Q: The target is a DNA binding domain-containing protein of the excisionase family, from Streptosporangiaceae: MRLPERATMTVTETARILGIHRDTAYDAVRRGDLPAIRVGRAILVPTALLAAMLGLPAPGAGDVAPP

The starting binder is a nanobody, numbered sequentially along its chain: QVQLVETGGGLVQPGGSLKLSCAASGSTFGIEDMGWYRQAPGKQRELVATMDRGGIIFSEDSVKGRFTISRDNAKNTVYLQMNSLKPEDTAVYYCNAFRDEYGYDEYWGQGTQVTVSS

Backbone model:
Amino acid sequence: MRLPERATMTVTETARILGIHRDTAYDAVRRGDLPAIRVGRAILVPTALLAAMLGLPAPGAGDVAPP
Amino acid sequence: QVQLVETGGGLVQPGGSLKLSCAASGSTFGIEDMGWYRQAPGKQRELVATMDRGGIIFSEDSVKGRFTISRDNAKNTVYLQMNSLKPEDTAVYYCNAFRDEYGYDEYWGQGTQVTVSS
Repeated sequence: MRLPERATMTVTETARILGIHRDTAYDAVRRGDLPAIRVGRAILVPTALLAAMLGLPAPGAGDVAPP
Repeated sequence: QVQLVETGGGLVQPGGSLKLSCAASGSTFGIEDMGWYRQAPGKQRELVATMDRGGIIFSEDSVKGRFTISRDNAKNTVYLQMNSLKPEDTAVYYCNAFRDEYGYDEYWGQGTQVTVSS
């Protein structure tokens, strides 16, 4: 399973990655089972939070590499 | 501003077939999913089947093997071929179109009645 490199995804994109219908994903957002932020009318899923829920490495590199 | 126009409903005997059609018009750019929901009297509306632009299908278990969703992206039209119809399939069938790239946008048709009765 590979997540996009973008910082956020739409709920529909997240549903595809999870293999569930978009209605199920929206219901999960409403229950607080799927992390999301609201920006205007859009609901976005932070990619790093989804990765953590799935036990995947954070997308991209870490913030700071040790010297 | 998307308009959905459904056709193909009607009265049919158990074991019969119907094909529903739904054409989308208006500001249809970016529609991701199109599909069908149904609502029987006294029940909540339930998903029947949807198909995204890439052809990925989700359908309710009770209709798998009997109902086939298809889509003509060039015409913005979705179809539902319903075979082996049962009385429990009796419902108003609603076309649905959805996108959320720039916010939650969901559109519904007026509904078409499907009645399966002897």

How does it sit?

A: Every structure and binding outcome here comes from computation, not experiment. The binder's CDR2 covers the target's Gly19, Ile20 and His21, while CDR3 reaches Thr12, Arg22, Tyr26 and Arg41. Acidic binder residues pair with the target's Arg16, Arg22 and Arg41, and the framework touches His21 and Asp23.

Q: What does Phe58Ser do? This CDR2 ring rests on the target's Gly19, Ile20 and His21.

A: It is a predicted loss, and the mutant has no reliable pose. Serine is probably too small and polar to cover that loop.

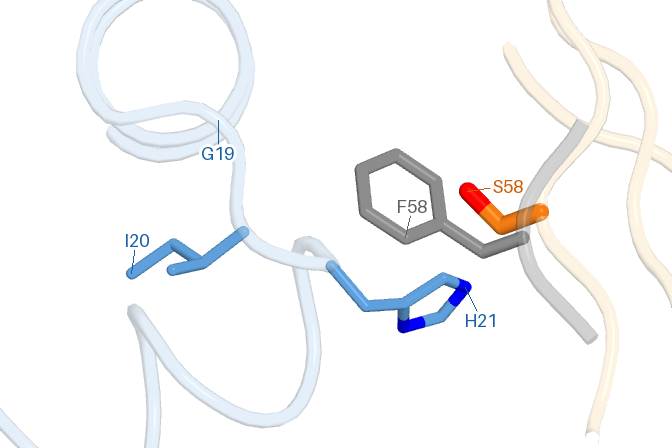
Phe58Ser by the target's Gly19, Ile20 and His21, with the old side chain gray, the new one orange and target residues blue. Only one of the repeated predictions is pictured each time, with dashes for its possible hydrogen bonds; the text counts only contacts that most of the models share.

Q: What about Asn96Arg + Phe98Asn + Glu106Gln in CDR3? All three contact the target's Arg22, by hydrogen bond, packing and salt bridge respectively.

A: The mutant comes out far behind in the prediction, with no dependable placement. Adding positive charge near Arg22 while removing a ring and an acid plausibly spoils its surroundings.

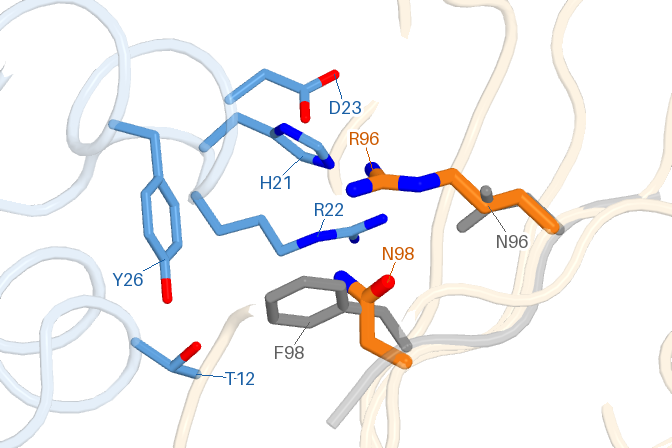
Phe98Asn and Asn96Arg overlaid on the earlier pose, near the target's Arg22 and Tyr26.

Q: And Phe98Tyr + Asp100Leu + Tyr102Phe? Phe98 lies against the target's Arg22 and Tyr26, Asp100 hydrogen-bonds to Thr12 and Tyr26, and Tyr102's backbone bonds to Arg41.

A: The predicted loss is large, and the pose is uncertain. Leucine cannot make aspartate's hydrogen bonds, though the other substitutions may contribute.

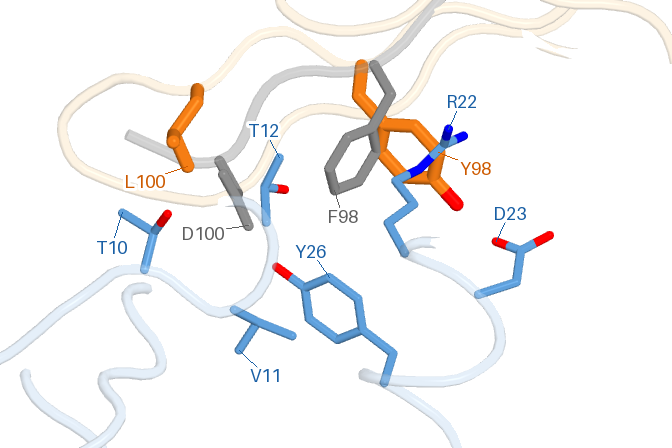
Phe98Tyr and Asp100Leu overlaid on the earlier pose, near the target's Thr12, Arg22 and Tyr26.

Q: How does Ile56Arg + Tyr102Trp + Tyr104Arg fare? Ile56 in CDR2 has no lasting contact. Both tyrosines bond through their backbones to the target's Arg41, and Tyr104 leans on Tyr26.

A: It is a predicted gain and becomes the best design so far. Arg56 packs against the target's Arg16, while Trp102 and Arg104 preserve the tyrosines' contacts. The added packing may outweigh placing positive charges near the target's Arg16 and Arg30, but no substitution can take sole credit.

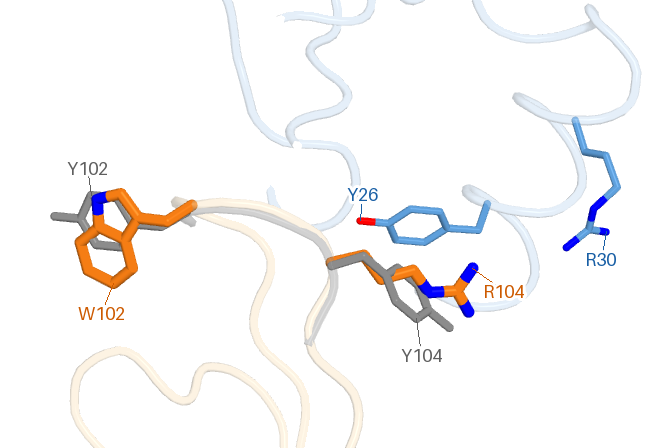
Tyr104Arg and Tyr102Trp with the target's Tyr26 and Arg30.

Q: From there, what of Glu101Asn + Asp105Glu + Glu106Asp in CDR3? Glu101 grazes the target's Thr10, Asp105 pairs with Arg41, and Glu106 pairs with Arg22 while lying near the acidic Asp23.

A: This comes out ahead in the prediction, so all three are carried forward. None of the new residues holds a steady contact, and Trp102 loses its bond to Arg41. However, Trp102 now packs on the target's Thr8 and Met9, and Asp100 on Thr10, suggesting that the loop settles into a better fit.

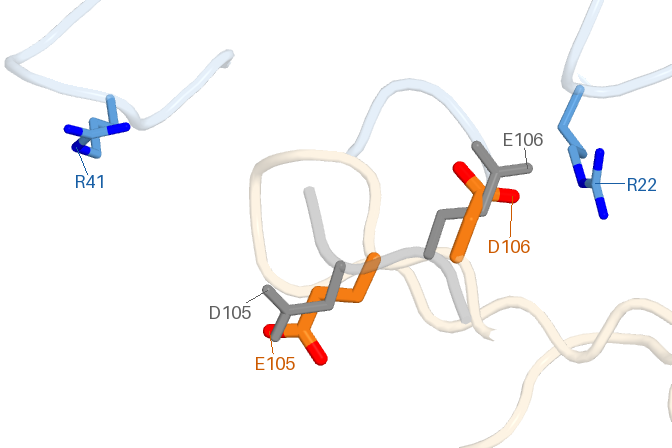
Glu106Asp and Asp105Glu with the target's Arg22 and Arg41.

Q: What happens with Thr50Ser + Phe58Ile + Asp100Phe? Thr50 in CDR2 hydrogen-bonds to the target's His21, Phe58 covers the same loop, and Asp100 bonds to Thr12 and Tyr26.

A: By the model, it is much less likely to bind, and no clear pose emerges. Both the smaller cover over His21 and a bulky ring in Asp100's polar site could be responsible.

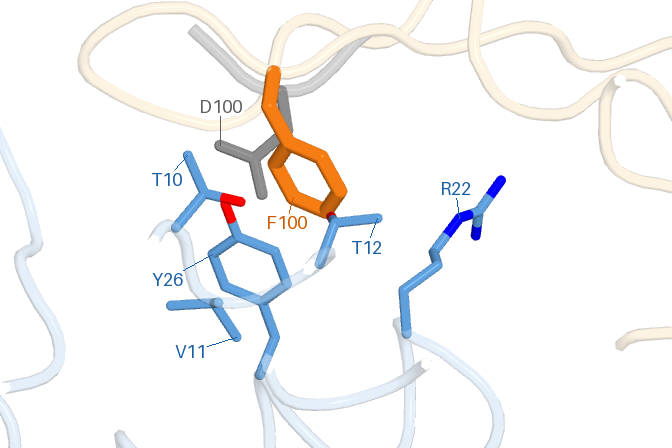
Asp100Phe overlaid on the earlier pose, near the target's Thr10, Thr12 and Tyr26.

Q: And Arg56Gly + Asp100Ser + Gly103Asn? Arg56 now hydrogen-bonds to the backbone of the target's Arg16, Asp100 holds Thr12 and Tyr26, and Gly103 brushes Tyr26.

A: A large predicted loss follows, without a trustworthy pose. Serine may be too short to bridge Asp100's partners, and replacing glycine could strain CDR3.

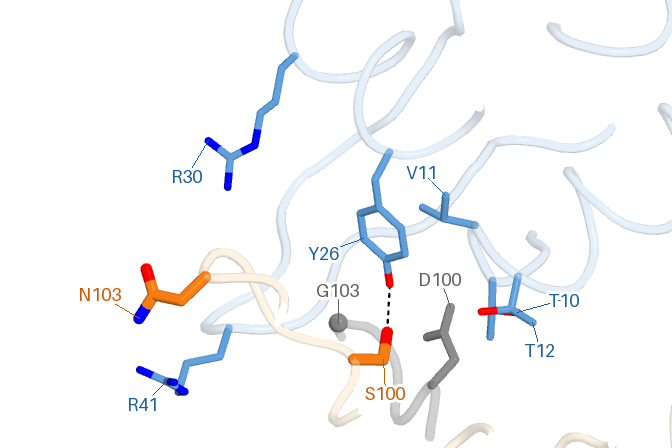
Asp100Ser and Gly103Asn near the target's Thr12 and Tyr26.

Q: How about Phe58Ser + Phe98Leu + Asp100Asn? Phe58 covers the target's His21 loop, Phe98 now touches Thr12, Arg22 and Tyr26, and Asp100 bonds to Thr12 and Tyr26.

A: It falls far behind in the prediction and cannot be placed with confidence. Phe58Ser is already unfavorable alone, so this says little about whether asparagine can replace Asp100.

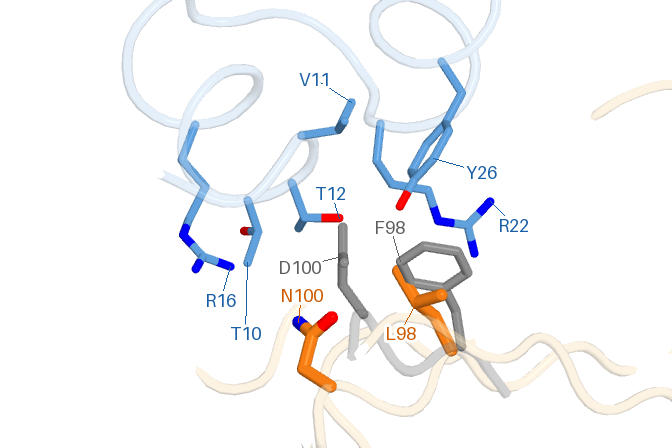
Asp100Asn and Phe98Leu overlaid on the earlier pose, near the target's Thr12, Arg22 and Tyr26.

Q: What about Arg56Met + Phe58Leu + Asp100Met? The old residues meet the target at Arg16, the His21 loop, and Thr12 and Tyr26, respectively.

A: The model makes binding far less likely and finds no convincing arrangement. Flexible hydrophobic side chains apparently cannot stand in for this combination of hydrogen bonds and a flat ring.

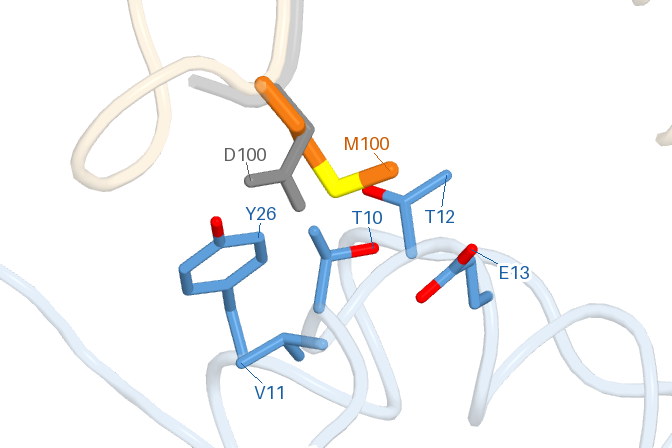
Asp100Met overlaid on the earlier pose, near the target's Thr10, Thr12 and Tyr26.

Q: And Phe58Asn + Trp102Tyr + Arg104Tyr? Phe58 rests by the target's His21. Trp102 spreads over Thr8, Met9, Thr10, Ala42 and Leu44, while Arg104 pairs with Asp23 and holds Tyr26.

A: This is another large predicted loss, with the pose unresolved. Losing Phe58's ring is a likely cause, and the tyrosines may add to it by giving up surface and a salt bridge.

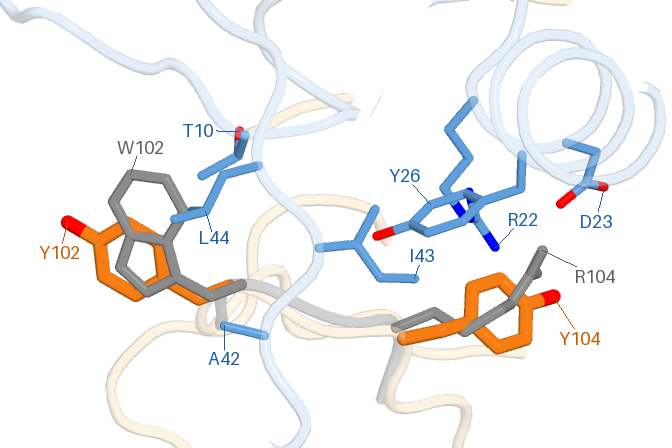
Trp102Tyr and Arg104Tyr with the target's Asp23, Tyr26, Ala42 and Leu44.

Q: What does Asp52Trp + Arg56Thr + Phe98His do? Asp52 in CDR2 now only skims the target's Arg16, Arg56 bonds to that residue's backbone, and Phe98 touches Thr12, Arg22 and Tyr26.

A: The mutant comes out far behind in the prediction. Trp52 and Thr56 pack on Arg16, and His98 hydrogen-bonds to Thr12 and Arg22. But the binder's Glu32 loses its salt bridge to Arg16, and Asp100 and Trp102 shed some packing. The new contacts seem to come at the expense of established ones.

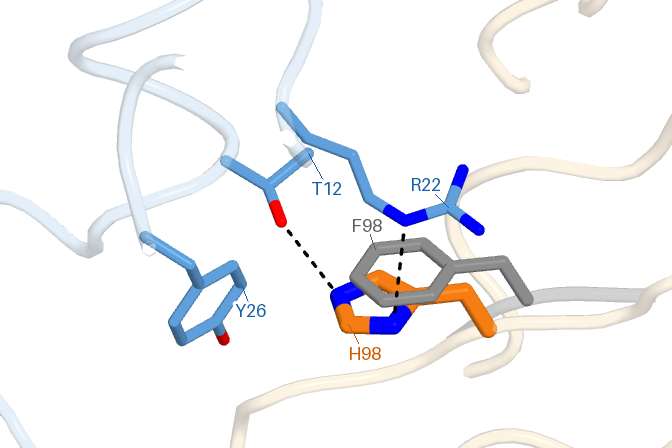
Phe98His with the target's Thr12, Arg22 and Tyr26.

Q: What about Asn96Trp alone? Asn96 hydrogen-bonds to the target's Arg22.

A: The predicted loss is large, with no settled pose. Tryptophan probably crowds a spot suited to a small hydrogen-bond acceptor, as arginine may have earlier.

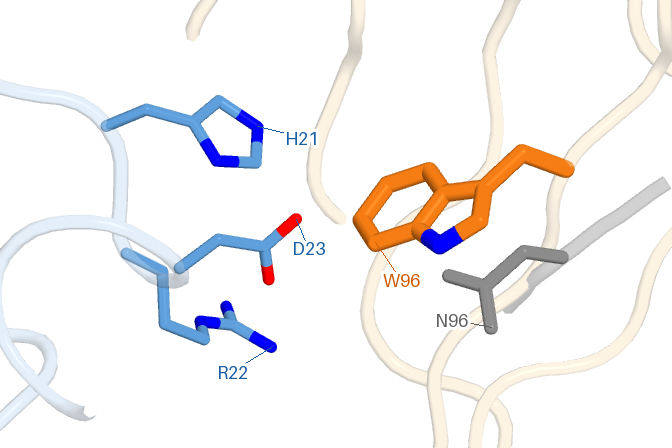
Asn96Trp near the target's His21, Arg22 and Asp23.

Q: And Arg56Tyr, replacing the side chain that bonds to the backbone of the target's Arg16?

A: The prediction is essentially unchanged, so Arg56 stays. Tyrosine makes only glancing contact with Arg16, suggesting that the hydrogen bond is dispensable, or that removing a like charge offsets its loss.

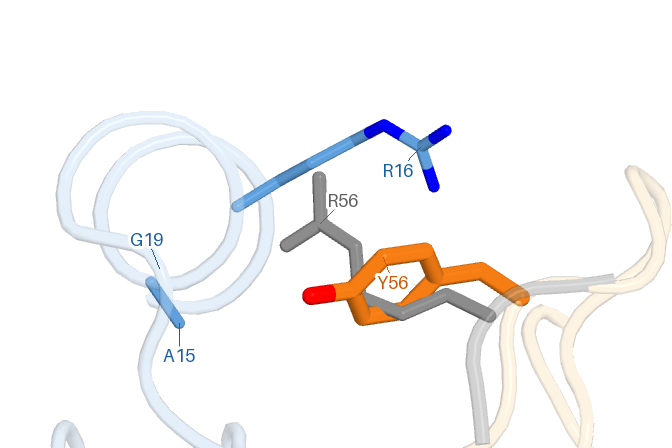
Arg56Tyr with the target's Ala15, Arg16 and Gly19.

Q: How does Asp52Tyr + Arg56Trp + Asp100Leu fare? The first two positions border the target's Arg16, and Asp100 bonds to Thr12 and Tyr26.

A: It is far less likely to bind, by the model, and its placement is unclear. Since position 56 tolerates tyrosine, suspicion falls more on losing Asp100's bonds or adding bulk at 52.

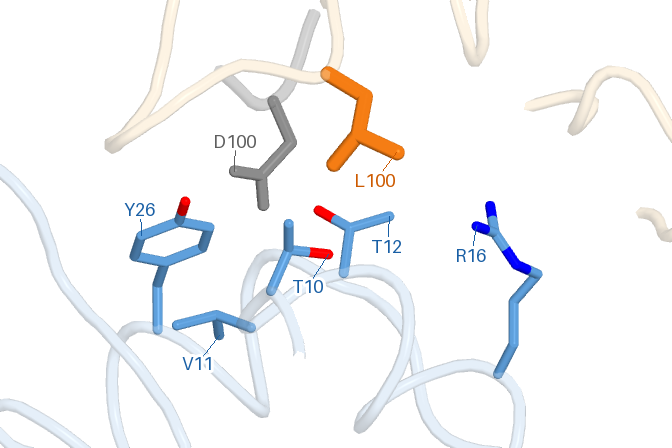
Asp100Leu overlaid on the earlier pose, near the target's Thr12, Arg16 and Tyr26.

Q: What of Phe98Leu by itself? The ring sits among the target's Thr12, Arg22 and Tyr26.

A: That gives a predicted loss. Leucine packs only on Arg22, Trp102 leaves the target's Thr8, and Arg104 loses its backbone bond to Tyr26. The ring seems both to fill this space and to brace CDR3.

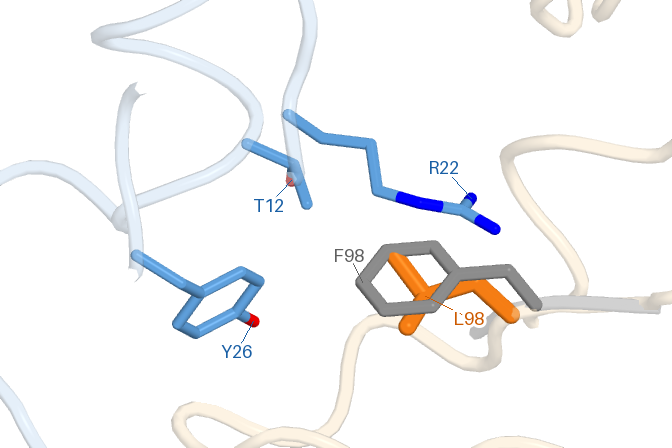
Phe98Leu with the target's Thr12, Arg22 and Tyr26.

Q: And Glu32Asp + Phe98Ile + Gly103Leu? Glu32 in CDR1 touches the target's Thr12 and pairs with Arg16, Phe98 packs between Thr12, Arg22 and Tyr26, and Gly103 grazes Tyr26.

A: It lands far behind in the prediction, lacking a credible pose. Losing the ring probably hurts again, perhaps compounded by a shorter acid and a stiffer loop.

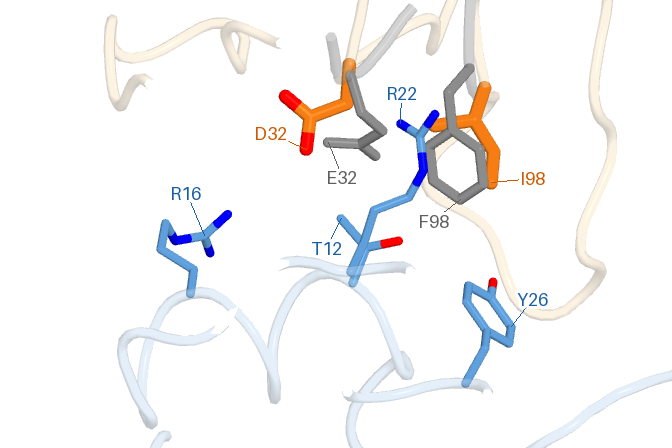
Phe98Ile and Glu32Asp with the target's Thr12, Arg16, Arg22 and Tyr26.

Q: What does Asp33Asn do? This CDR1 residue forms a salt bridge with the target's Arg22.

A: It brings a large predicted loss and leaves the pose in doubt. Asparagine keeps roughly the same shape, so the negative charge is very likely what matters.

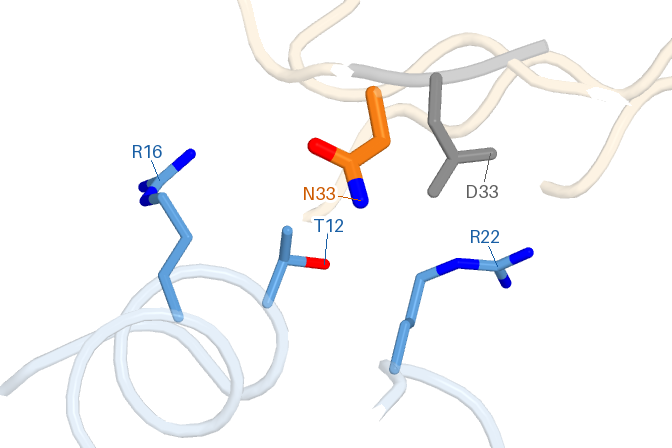
Asp33Asn near the target's Thr12, Arg16 and Arg22.

Q: How about Arg56Asn + Trp102Tyr + Arg104Tyr? Arg56 bonds to the target's Arg16, Trp102 covers Thr8 to Thr10, Ala42 and Leu44, and Arg104 holds Asp23 and Tyr26.

A: The mutant comes out behind in the prediction. Asn56 hardly reaches Arg16, Tyr102 misses Thr8 and Met9, and Tyr104 hydrogen-bonds to Asp23 in place of the salt bridge. Phe98 also slips off Tyr26. Thinner contact may explain this, and the steeper fall when these tyrosines accompany Phe58Asn points again to Phe58.

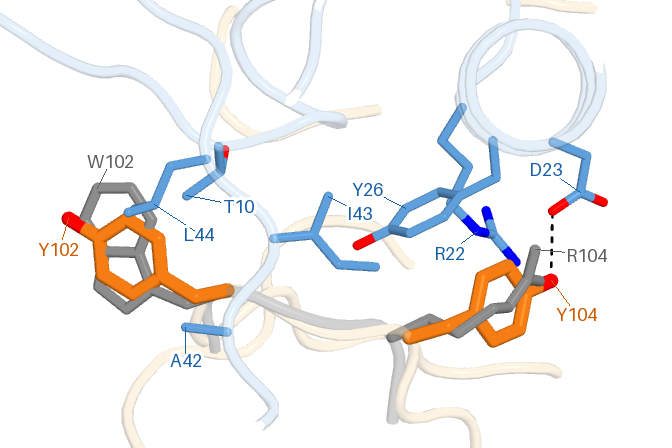
Trp102Tyr and Arg104Tyr with the target's Thr10, Asp23, Tyr26 and Leu44.

Q: And Arg99Lys? This CDR3 residue has no steady contact with the target.

A: It is a predicted gain and is kept. Lysine makes no steady contact either, so the contacts do not explain the result.

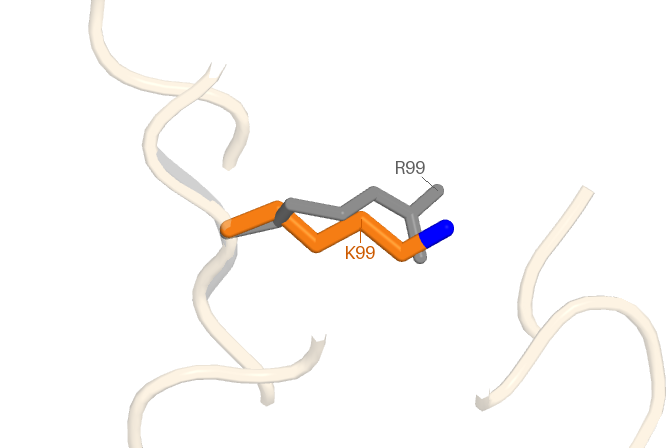
Arg99Lys, with no target residue close enough to be drawn.

Q: Which design is best overall?

A: The one carrying Ile56Arg + Arg99Lys + Glu101Asn + Tyr102Trp + Tyr104Arg + Asp105Glu + Glu106Asp. It comes out far ahead of the start in the prediction, with moderate confidence in its interface.

Its sequence is: QVQLVETGGGLVQPGGSLKLSCAASGSTFGIEDMGWYRQAPGKQRELVATMDRGGRIFSEDSVKGRFTISRDNAKNTVYLQMNSLKPEDTAVYYCNAFKDNWGREDYWGQGTQVTVSS

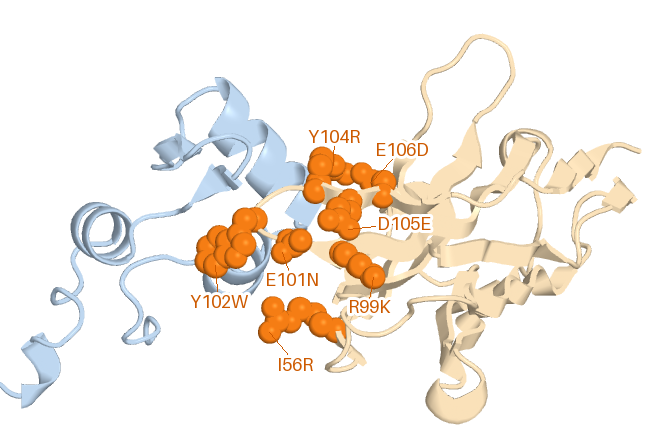
The final complex, target pale blue and binder pale orange, with side chains that differ from the start as orange spheres.

Q: What does this target want from a binder?

A: The predictions favor surrounding the target's Arg22 with a negative charge at binder position 33, a small hydrogen-bond acceptor at 96 and phenylalanine at 98, which also meets Tyr26. Another phenylalanine, at 58, should cover the target's Gly19 to His21. Single substitutions support each of these.

They also favor Asp100 bonding to the target's Thr12 and Tyr26, a broad tryptophan at 102 over Thr8 to Thr10, Ala42 and Leu44, and Arg104 pairing with Asp23, though these only change in combinations. Position 56 accepts arginine or tyrosine, and the starting salt bridges from 105 and 106 appear expendable.

The predictions argue against neutralizing Asp33, crowding position 96, shrinking either phenylalanine or trading Asp100's hydrogen bonds for hydrophobic bulk.